An arginine on an exposed loop marks this site on the DUF3293 domain-containing protein from Acetobacter. It lies beside another arginine, close to a strand tryptophan and a largely nonpolar stretch of helix. The binder is a 124-residue nanobody, numbered sequentially along its chain. All structures and binding effects here are computed, and only experiments could confirm them.

Target sequence, possibly one domain of the protein: MGRVRVLSPALFRAYCLTAYRAGALDVRVGRRARNVTERGDIVFLSACNPGGRRYPDRWNGRMMERLSEQLRRYDYIAGEGRLGRWAESLVAARMPLAKSLCLARLFRQNGVVLVRRDQIARLILLR

Starting nanobody: QVQLQESGGGLVQAGGSLRLSCAASGRTRSIDDIGWFRQAPGKEREFVAAINLRDGNTYDADSVKGRFAISRDNAKNTVYLQMNSLKPEDTAVYYCAATRENYWFFAELLFEYWGQGTQVTVSS

Backbone model:
């Protein structure tokens, strides 16, 4: 018996309008990534606000610490996803997409943003 | 379906007060957040205030913090926006809006149900 995650069209559009920023990276889904100099996958992922639902700041802080522990063998930097005045903490990590999806599932996220040099940034949704 | 009907708009002098009401009807048990947006002529709709019906927490835009208060009356299934110390800049059509999810942000595109709006005009 499986579970099907339903992403509202409005929430999907919100993700597509979000600016994903970390260090020199400033990325939008459906746009060519800029300031990506190395080959390989870069993934934006968060442990905040599972499913897009609102959680307290202290809880989100603890979850981001747990995510950082899972990322200790990977290169990553802190960043944010920003839509207007609203911002959420995330990381940009150099790691395999498959592993990033496992982490996103562990932290009950809707998906990740995949960035590759010279490619359009993609929103990868969990199923 | 959920229907939302605003009332209480009107003309008021700067410094005055007004209370807007939003009556919710239909399948209202599914609503998580309900709140107010406003749209001044030629401008985009902007968030004003919201209340979460599960926990009672309220959220205010910085532009109205300390002047506006959102509340609800459980006996009437009605949400109120008390607007004090009104300024000409508060002149707008005020819309009640609701969503079935408690998303972490109050962007207009995330609200599923909308009233028809009520005009508030603040004269100098």
């Amino acid at each position: 018996m499986g579970r099907v995650r339903v992403l509202s069209p409005a929430l999907f559009r919100a993700y597509c309008l979000t600016a994903y920023r970390a260090g020199a990276l400033d990325v939008r889904v459906g746009r060519r990534a800029r300031n990506v100099t190395e080959r390989g996958d870069i993934v934006f992922l968060s442990a905040c606000n599972p499913g897009g639902r609102r959680y307290p700041d202290r809880w989100n802080g603890r979850m981001m610490e747990r995510l950082s522990e899972q990322l200790r063998r990977y290169d990553y930097i802190a960043g944010e996803g920003r839509l207007g005045r609203w911002a959420e903490s995330l990381v940009a990590a150099r790691m395999p997409l498959a592993k990033s999806l496992c982490l996103a599932r562990l932290f009950r996220q809707n998906g990740v943003v995949l960035v590759r040099r010279d490619q359009i940034a993609r929103l990868i949704l969990l199923r | 379906q959920v229907q939302l009907q605003e009332s209480g708009g009107g003309l008021v002098q700067a410094g005055g007060s007004l209370r807007l009401s939003c009556a919710a009807s239909g399948r209202t048990r599914s609503i998580d957040d309900i709140g107010w947006f406003r749209q001044a002529p030629g401008k985009e709709r902007e968030f004003v205030a919201a209340i979460n019906l599960r926990d009672g927490n309220t959220y205010d835009a910085d532009s109205v913090k300390g002047r506006f208060a959102i509340s609800r009356d459980n006996a009437k299934n009605t949400v109120y926006l008390q607007m004090n110390s009104l300024k000409p800049e508060d002149t707008a059509v005020y819309y009640c809006a609701a969503t079935r999810e408690n998303y972490w942000f109050f962007a207009e595109l995330l609200f599923e149900y909308w009233g028809q709006g009520t005009q508030v005009t603040v004269s100098s």

That loop arginine is the target's R54. In the starting model it forms a salt bridge with the binder's D33 and hydrogen-bonds through the backbone with CDR3. The same CDR spreads its aromatic and aliphatic side chains from the target's W86 to the helix carrying A10, L11, R13 and A14. Each round makes one mutation in the binder and compares it with the parent sequence, meaning the best design up to that point.

Round 1 makes D32G in CDR1, which is predicted to be harmful. The aspartate only grazes the target's R53, yet with glycine the complex has no reliable pose. So light a contact hardly explains this, though losing a negative charge near an arginine or loosening the loop might.

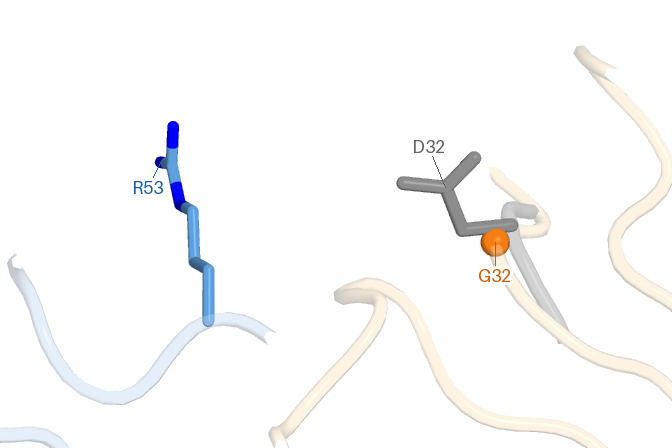
D32G beside the target's R53, with the old side chain in gray, the new residue in orange and target residues in blue. Only one of the repeated predictions is pictured each time, with dashes for its possible hydrogen bonds; some don't hold up in repeat predictions, and the text doesn't count them.

In round 2, Y59L in CDR2 is predicted to be harmful. The tyrosine lies against the target's R54, and the leucine variant cannot be placed with confidence. An aromatic face suits arginine's flat, charged end, and a branched aliphatic group is probably a poor substitute.

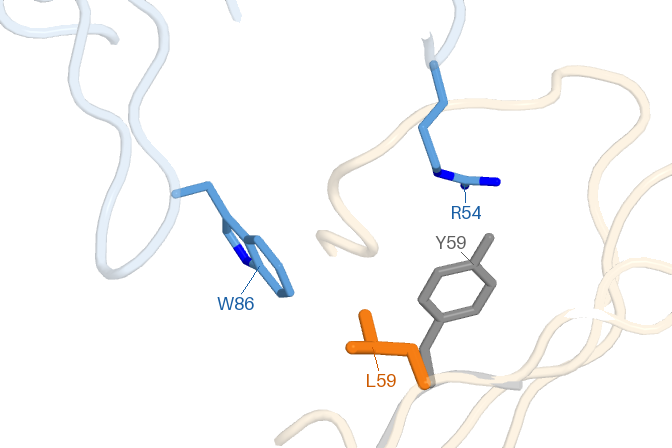
Y59L laid onto the earlier design's pose, with the target's R54 and W86.

L110G, the CDR3 mutation of round 3, is predicted to be very harmful. Leucine rests on A10 and L11 of the target's helix, while glycine leaves the binding pose uncertain. Removing the side chain may both uncover that surface and make CDR3 too flexible.

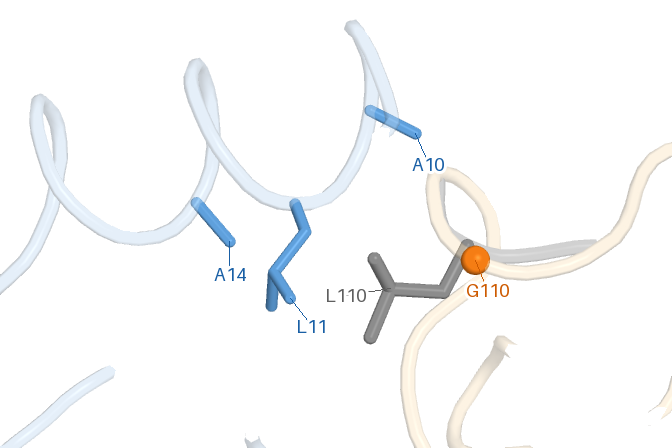
L110G laid onto the earlier design's pose, with the target's A10, L11 and A14.

Round 4 brings Y103V in CDR3, and the predicted effect is harmful. Tyrosine hydrogen-bonds to the target's S8, covers L11 and makes a backbone hydrogen bond to R54. No dependable pose emerges with valine, which lacks the hydroxyl and is probably too short to span these residues.

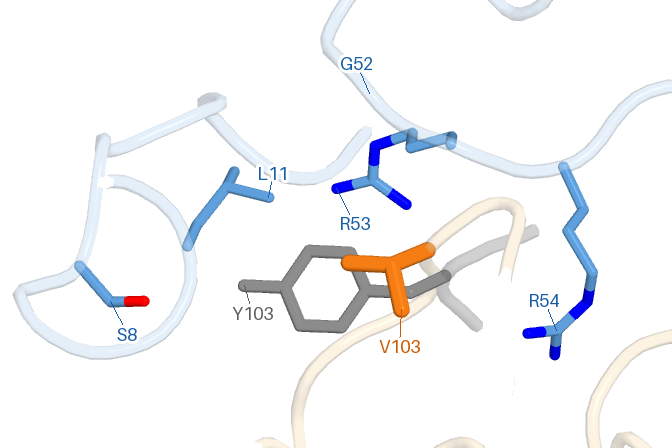
Y103V with the target's S8, L11, G52, R53 and R54.

For round 5 the mutation is L110N, predicted to be helpful. Asparagine gives up leucine's packing on the target's A10 and L11 and just brushes A10, while the binder's Y103 gains contact with the target's R53. A small polar residue may let CDR3 settle differently, though the contacts do not fully explain the gain. L110N joins the parent sequence.

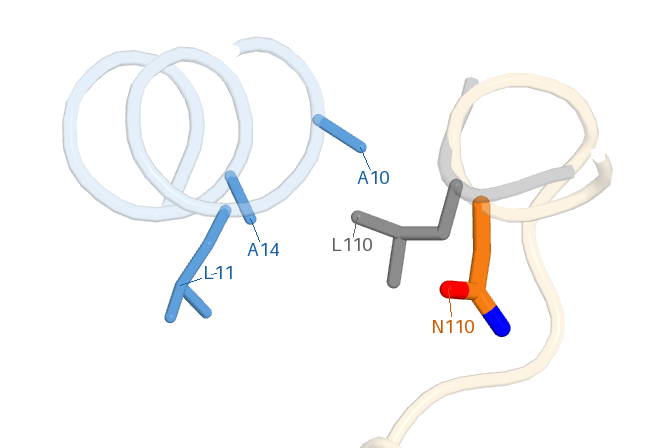
L110N with the target's A10, L11 and A14.

D33Y in CDR1, tested in round 6, is predicted to be strongly harmful. It removes the salt bridge to the target's R54, and the model no longer settles on a pose. A bulky neutral ring apparently cannot replace a compact counter-charge here.

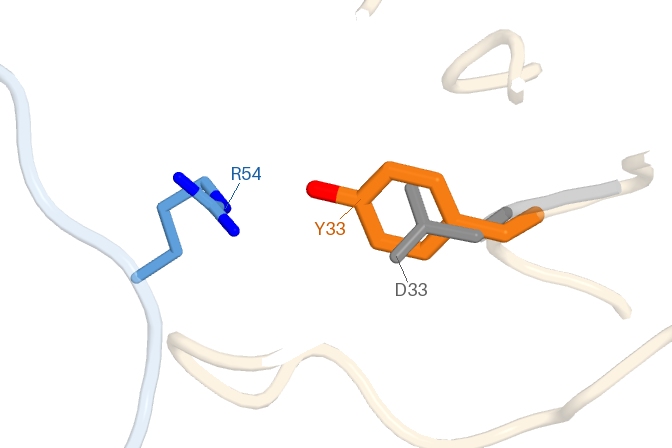
D33Y beside the target's R54.

Round 7 puts F106D into CDR3, a mutation predicted to be very harmful. Phenylalanine sits against the target's R54 and W86, and the aspartate variant has no trustworthy placement. Although an acid could in principle pair with the arginine, this spot seems to call for a broad nonpolar surface.

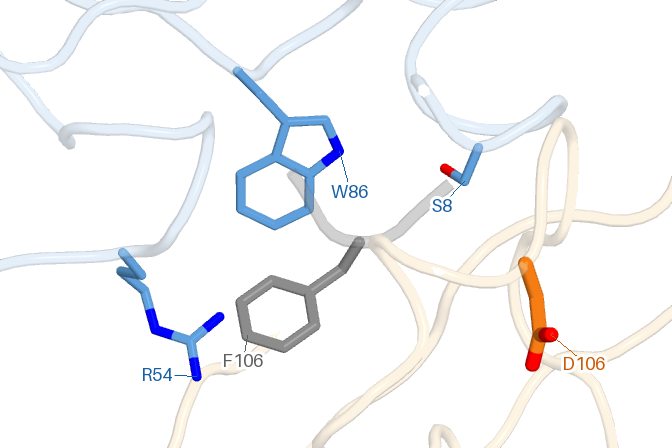
F106D laid onto the earlier design's pose, with the target's S8, R54 and W86.

At the same position, round 8 tries F106V, which is predicted to be harmful. The pose is again uncertain, though the penalty is smaller than with aspartate. Valine keeps the nonpolar character but probably lacks the ring's reach to the target's R54 and W86.

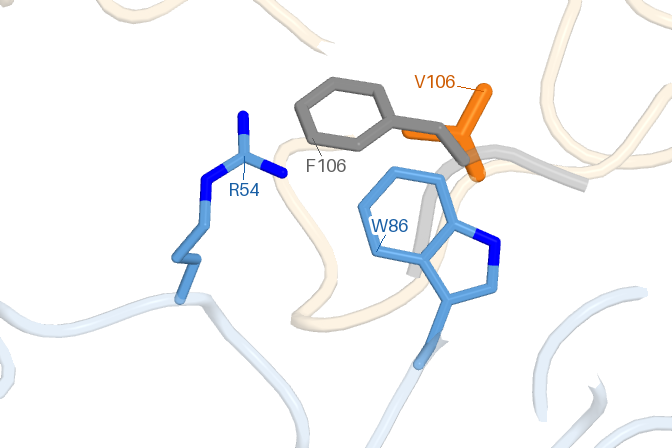
F106V with the target's R54 and W86.

In round 9, N110M is predicted to be harmless, with no real gain either. Methionine restores packing on the target's A10 and L11, but the binder loses a hydrogen bond from Y59 to the target's R54 and the contact of Y103 with R53. These changes may cancel. Across the variants at 110, having a side chain seems to matter more than making it hydrophobic. The parent sequence keeps asparagine.

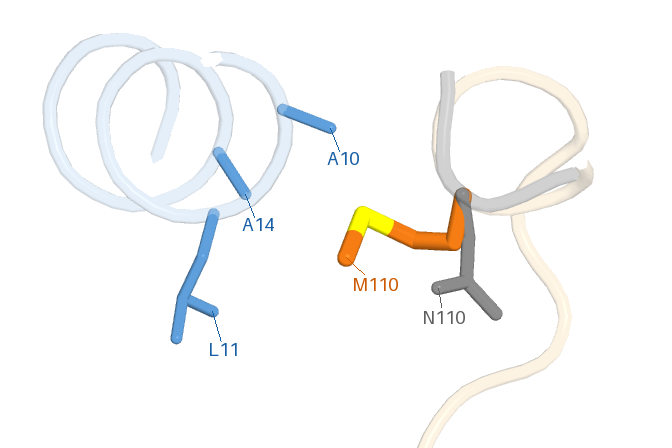
N110M with the target's A10, L11 and A14.

Round 10 introduces L109F in CDR3, predicted to be very helpful. In the parent sequence, this leucine packs only against the target's A10. Phenylalanine extends along the helix to R13, A14 and L17 as well, and the binder's Y103 picks up the target's G52. The small alanines likely leave room for a ring to lie flat between the longer side chains. L109F is carried forward alongside L110N.

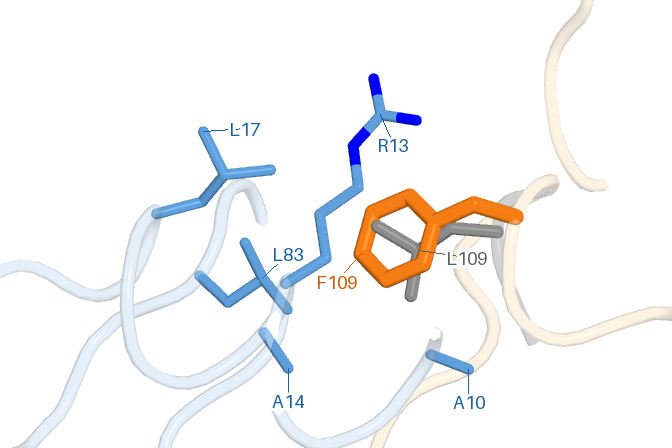
L109F with the target's A10, R13, A14, L17 and L83.

Y103L, in round 11, is predicted to be harmful. Leucine keeps the contact with the target's L11 and the backbone hydrogen bond to R54, but loses the hydrogen bond to S8 and the packing on G52 and R53. The binder's E101 now bonds to that serine, without making up the difference. Together with valine, this suggests that the position benefits from tyrosine's ring, its hydroxyl or both.

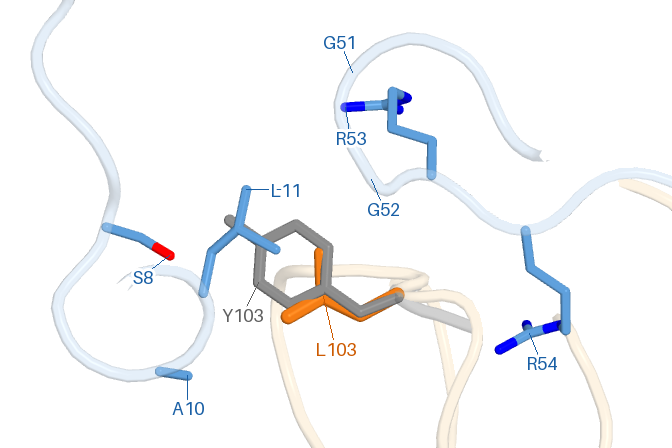
Y103L with the target's S8, A10, L11, G51, G52, R53 and R54.

Round 12 makes F105M in CDR3, and the mutation is predicted to be severely harmful. Phenylalanine fits between L11 and A14 on the target's helix and L83 and W86 on its strands. With methionine, no convincing pose is found. A flexible chain probably fills this hydrophobic space less well than a rigid ring.

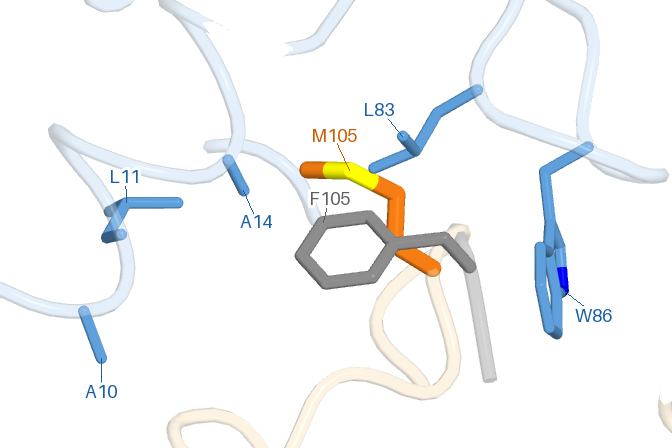
F105M with the target's A10, L11, A14, L83 and W86.

In round 13 comes F109I, predicted to be very harmful. Isoleucine still meets the target's A10 and R13 but no longer reaches A14 or L17. Both it and the earlier leucine cover less of the helix than phenylalanine, so size and shape seem to count for more than hydrophobicity alone.

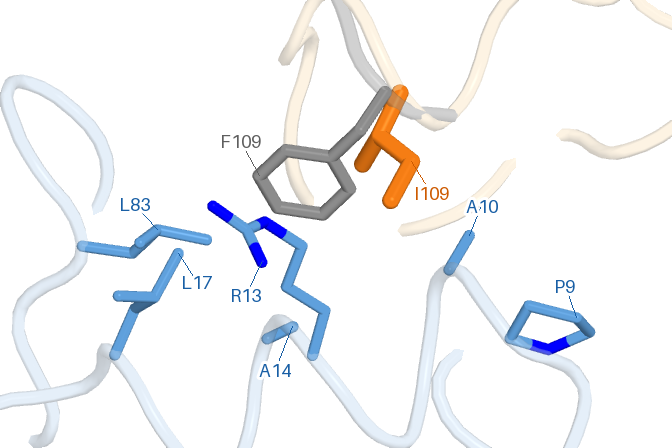
F109I with the target's P9, A10, R13, A14, L17 and L83.

W104M, the CDR3 mutation in round 14, is predicted to be strongly harmful. Tryptophan nestles among the target's loop residues N49 and G52 and strand residues L83, W86, A87 and E88, with its backbone hydrogen-bonded to that of G52. The methionine variant cannot be positioned reliably. The broad indole likely acts as an anchor that a narrow side chain cannot supply.

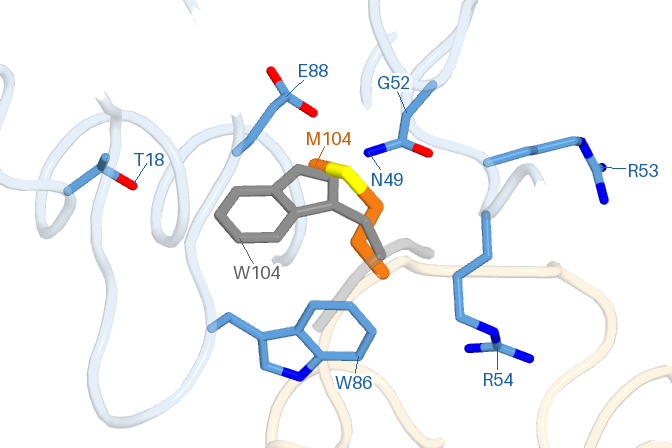
W104M with the target's T18, N49, G52, R53, R54, W86 and E88.

Round 15 tests R29S in CDR1, which is predicted to be harmless but no improvement. Neither arginine nor serine makes a lasting contact with the target, which fits the lack of effect. The parent sequence retains its arginine.

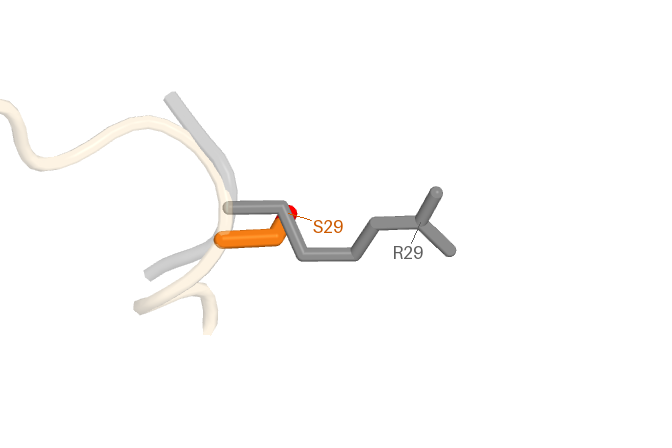
R29S, with no target residue close enough to be drawn.

With N102P in CDR3, round 16 is predicted to be helpful. Proline preserves the backbone hydrogen bond with the target's R54 and adds packing against R53. Elsewhere, the binder's framework residue E46 gains a salt bridge to the target's R85, and its N110 rests more fully on A10. Proline can still accept a hydrogen bond at its carbonyl, and its ring may hold the loop in a suitable shape. N102P enters the parent sequence.

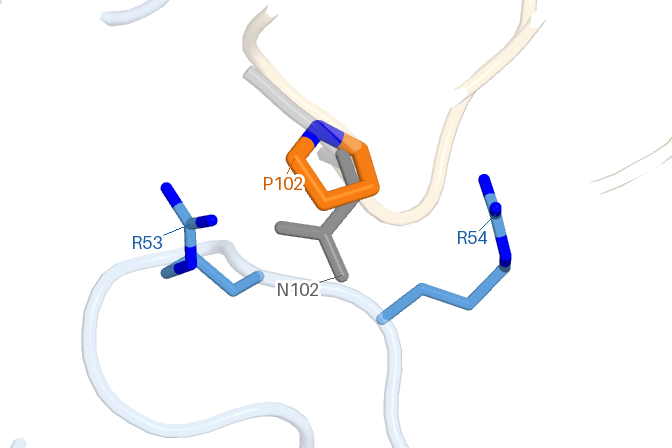
N102P with the target's R53 and R54.

Round 17 makes P102D, a mutation predicted to be harmful. Aspartate keeps the backbone bond with the target's R54 and trades packing on R53 for a salt bridge to it. Meanwhile, the binder's D32 loses its own salt bridge to R53, and E46 loses the one to R85. The new acid may merely compete for an arginine that already has partners, while giving up proline's rigidity.

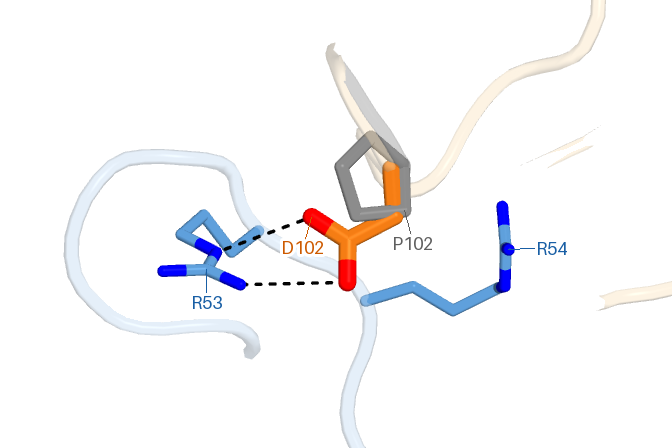
P102D with the target's R53 and R54.

The best design overall carries N102P, L109F and L110N. It is predicted to be far better than the starting nanobody, and its interface is modelled with confidence.

Final nanobody: QVQLQESGGGLVQAGGSLRLSCAASGRTRSIDDIGWFRQAPGKEREFVAAINLRDGNTYDADSVKGRFAISRDNAKNTVYLQMNSLKPEDTAVYYCAATREPYWFFAEFNFEYWGQGTQVTVSS

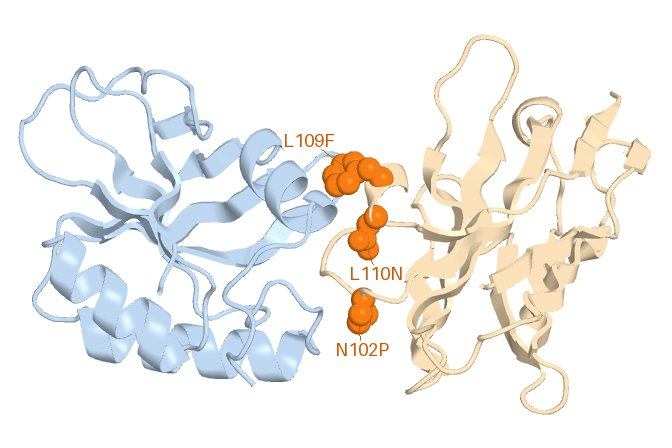
The whole final complex, with the target in pale blue, the binder in pale orange and the side chains that differ from the start as orange spheres.

Against this target, the predictions favor an aromatic CDR3 flanked by well-placed acids. The binder's W104 fills the space between the target's loop and strands, F105 links helix to strands, and F106 lies against R54 and W86. Y103 reaches from the target's S8 and L11 to the arginine loop, and F109 covers the helix from A10 to L17. Proline is preferred at 102, while asparagine or methionine serves at 110.

Around that core, the models favor keeping the binder's D33 and Y59 for the target's R54, and D32 near R53. The binder's E101 also pairs with R53, E46 with R85 and F47 with W86, although these positions were not varied. The predictions argue against swapping the interface rings for smaller or more flexible side chains, placing glycine at 32 or 110, and adding an acid at 102 or 106 just because a target arginine is nearby.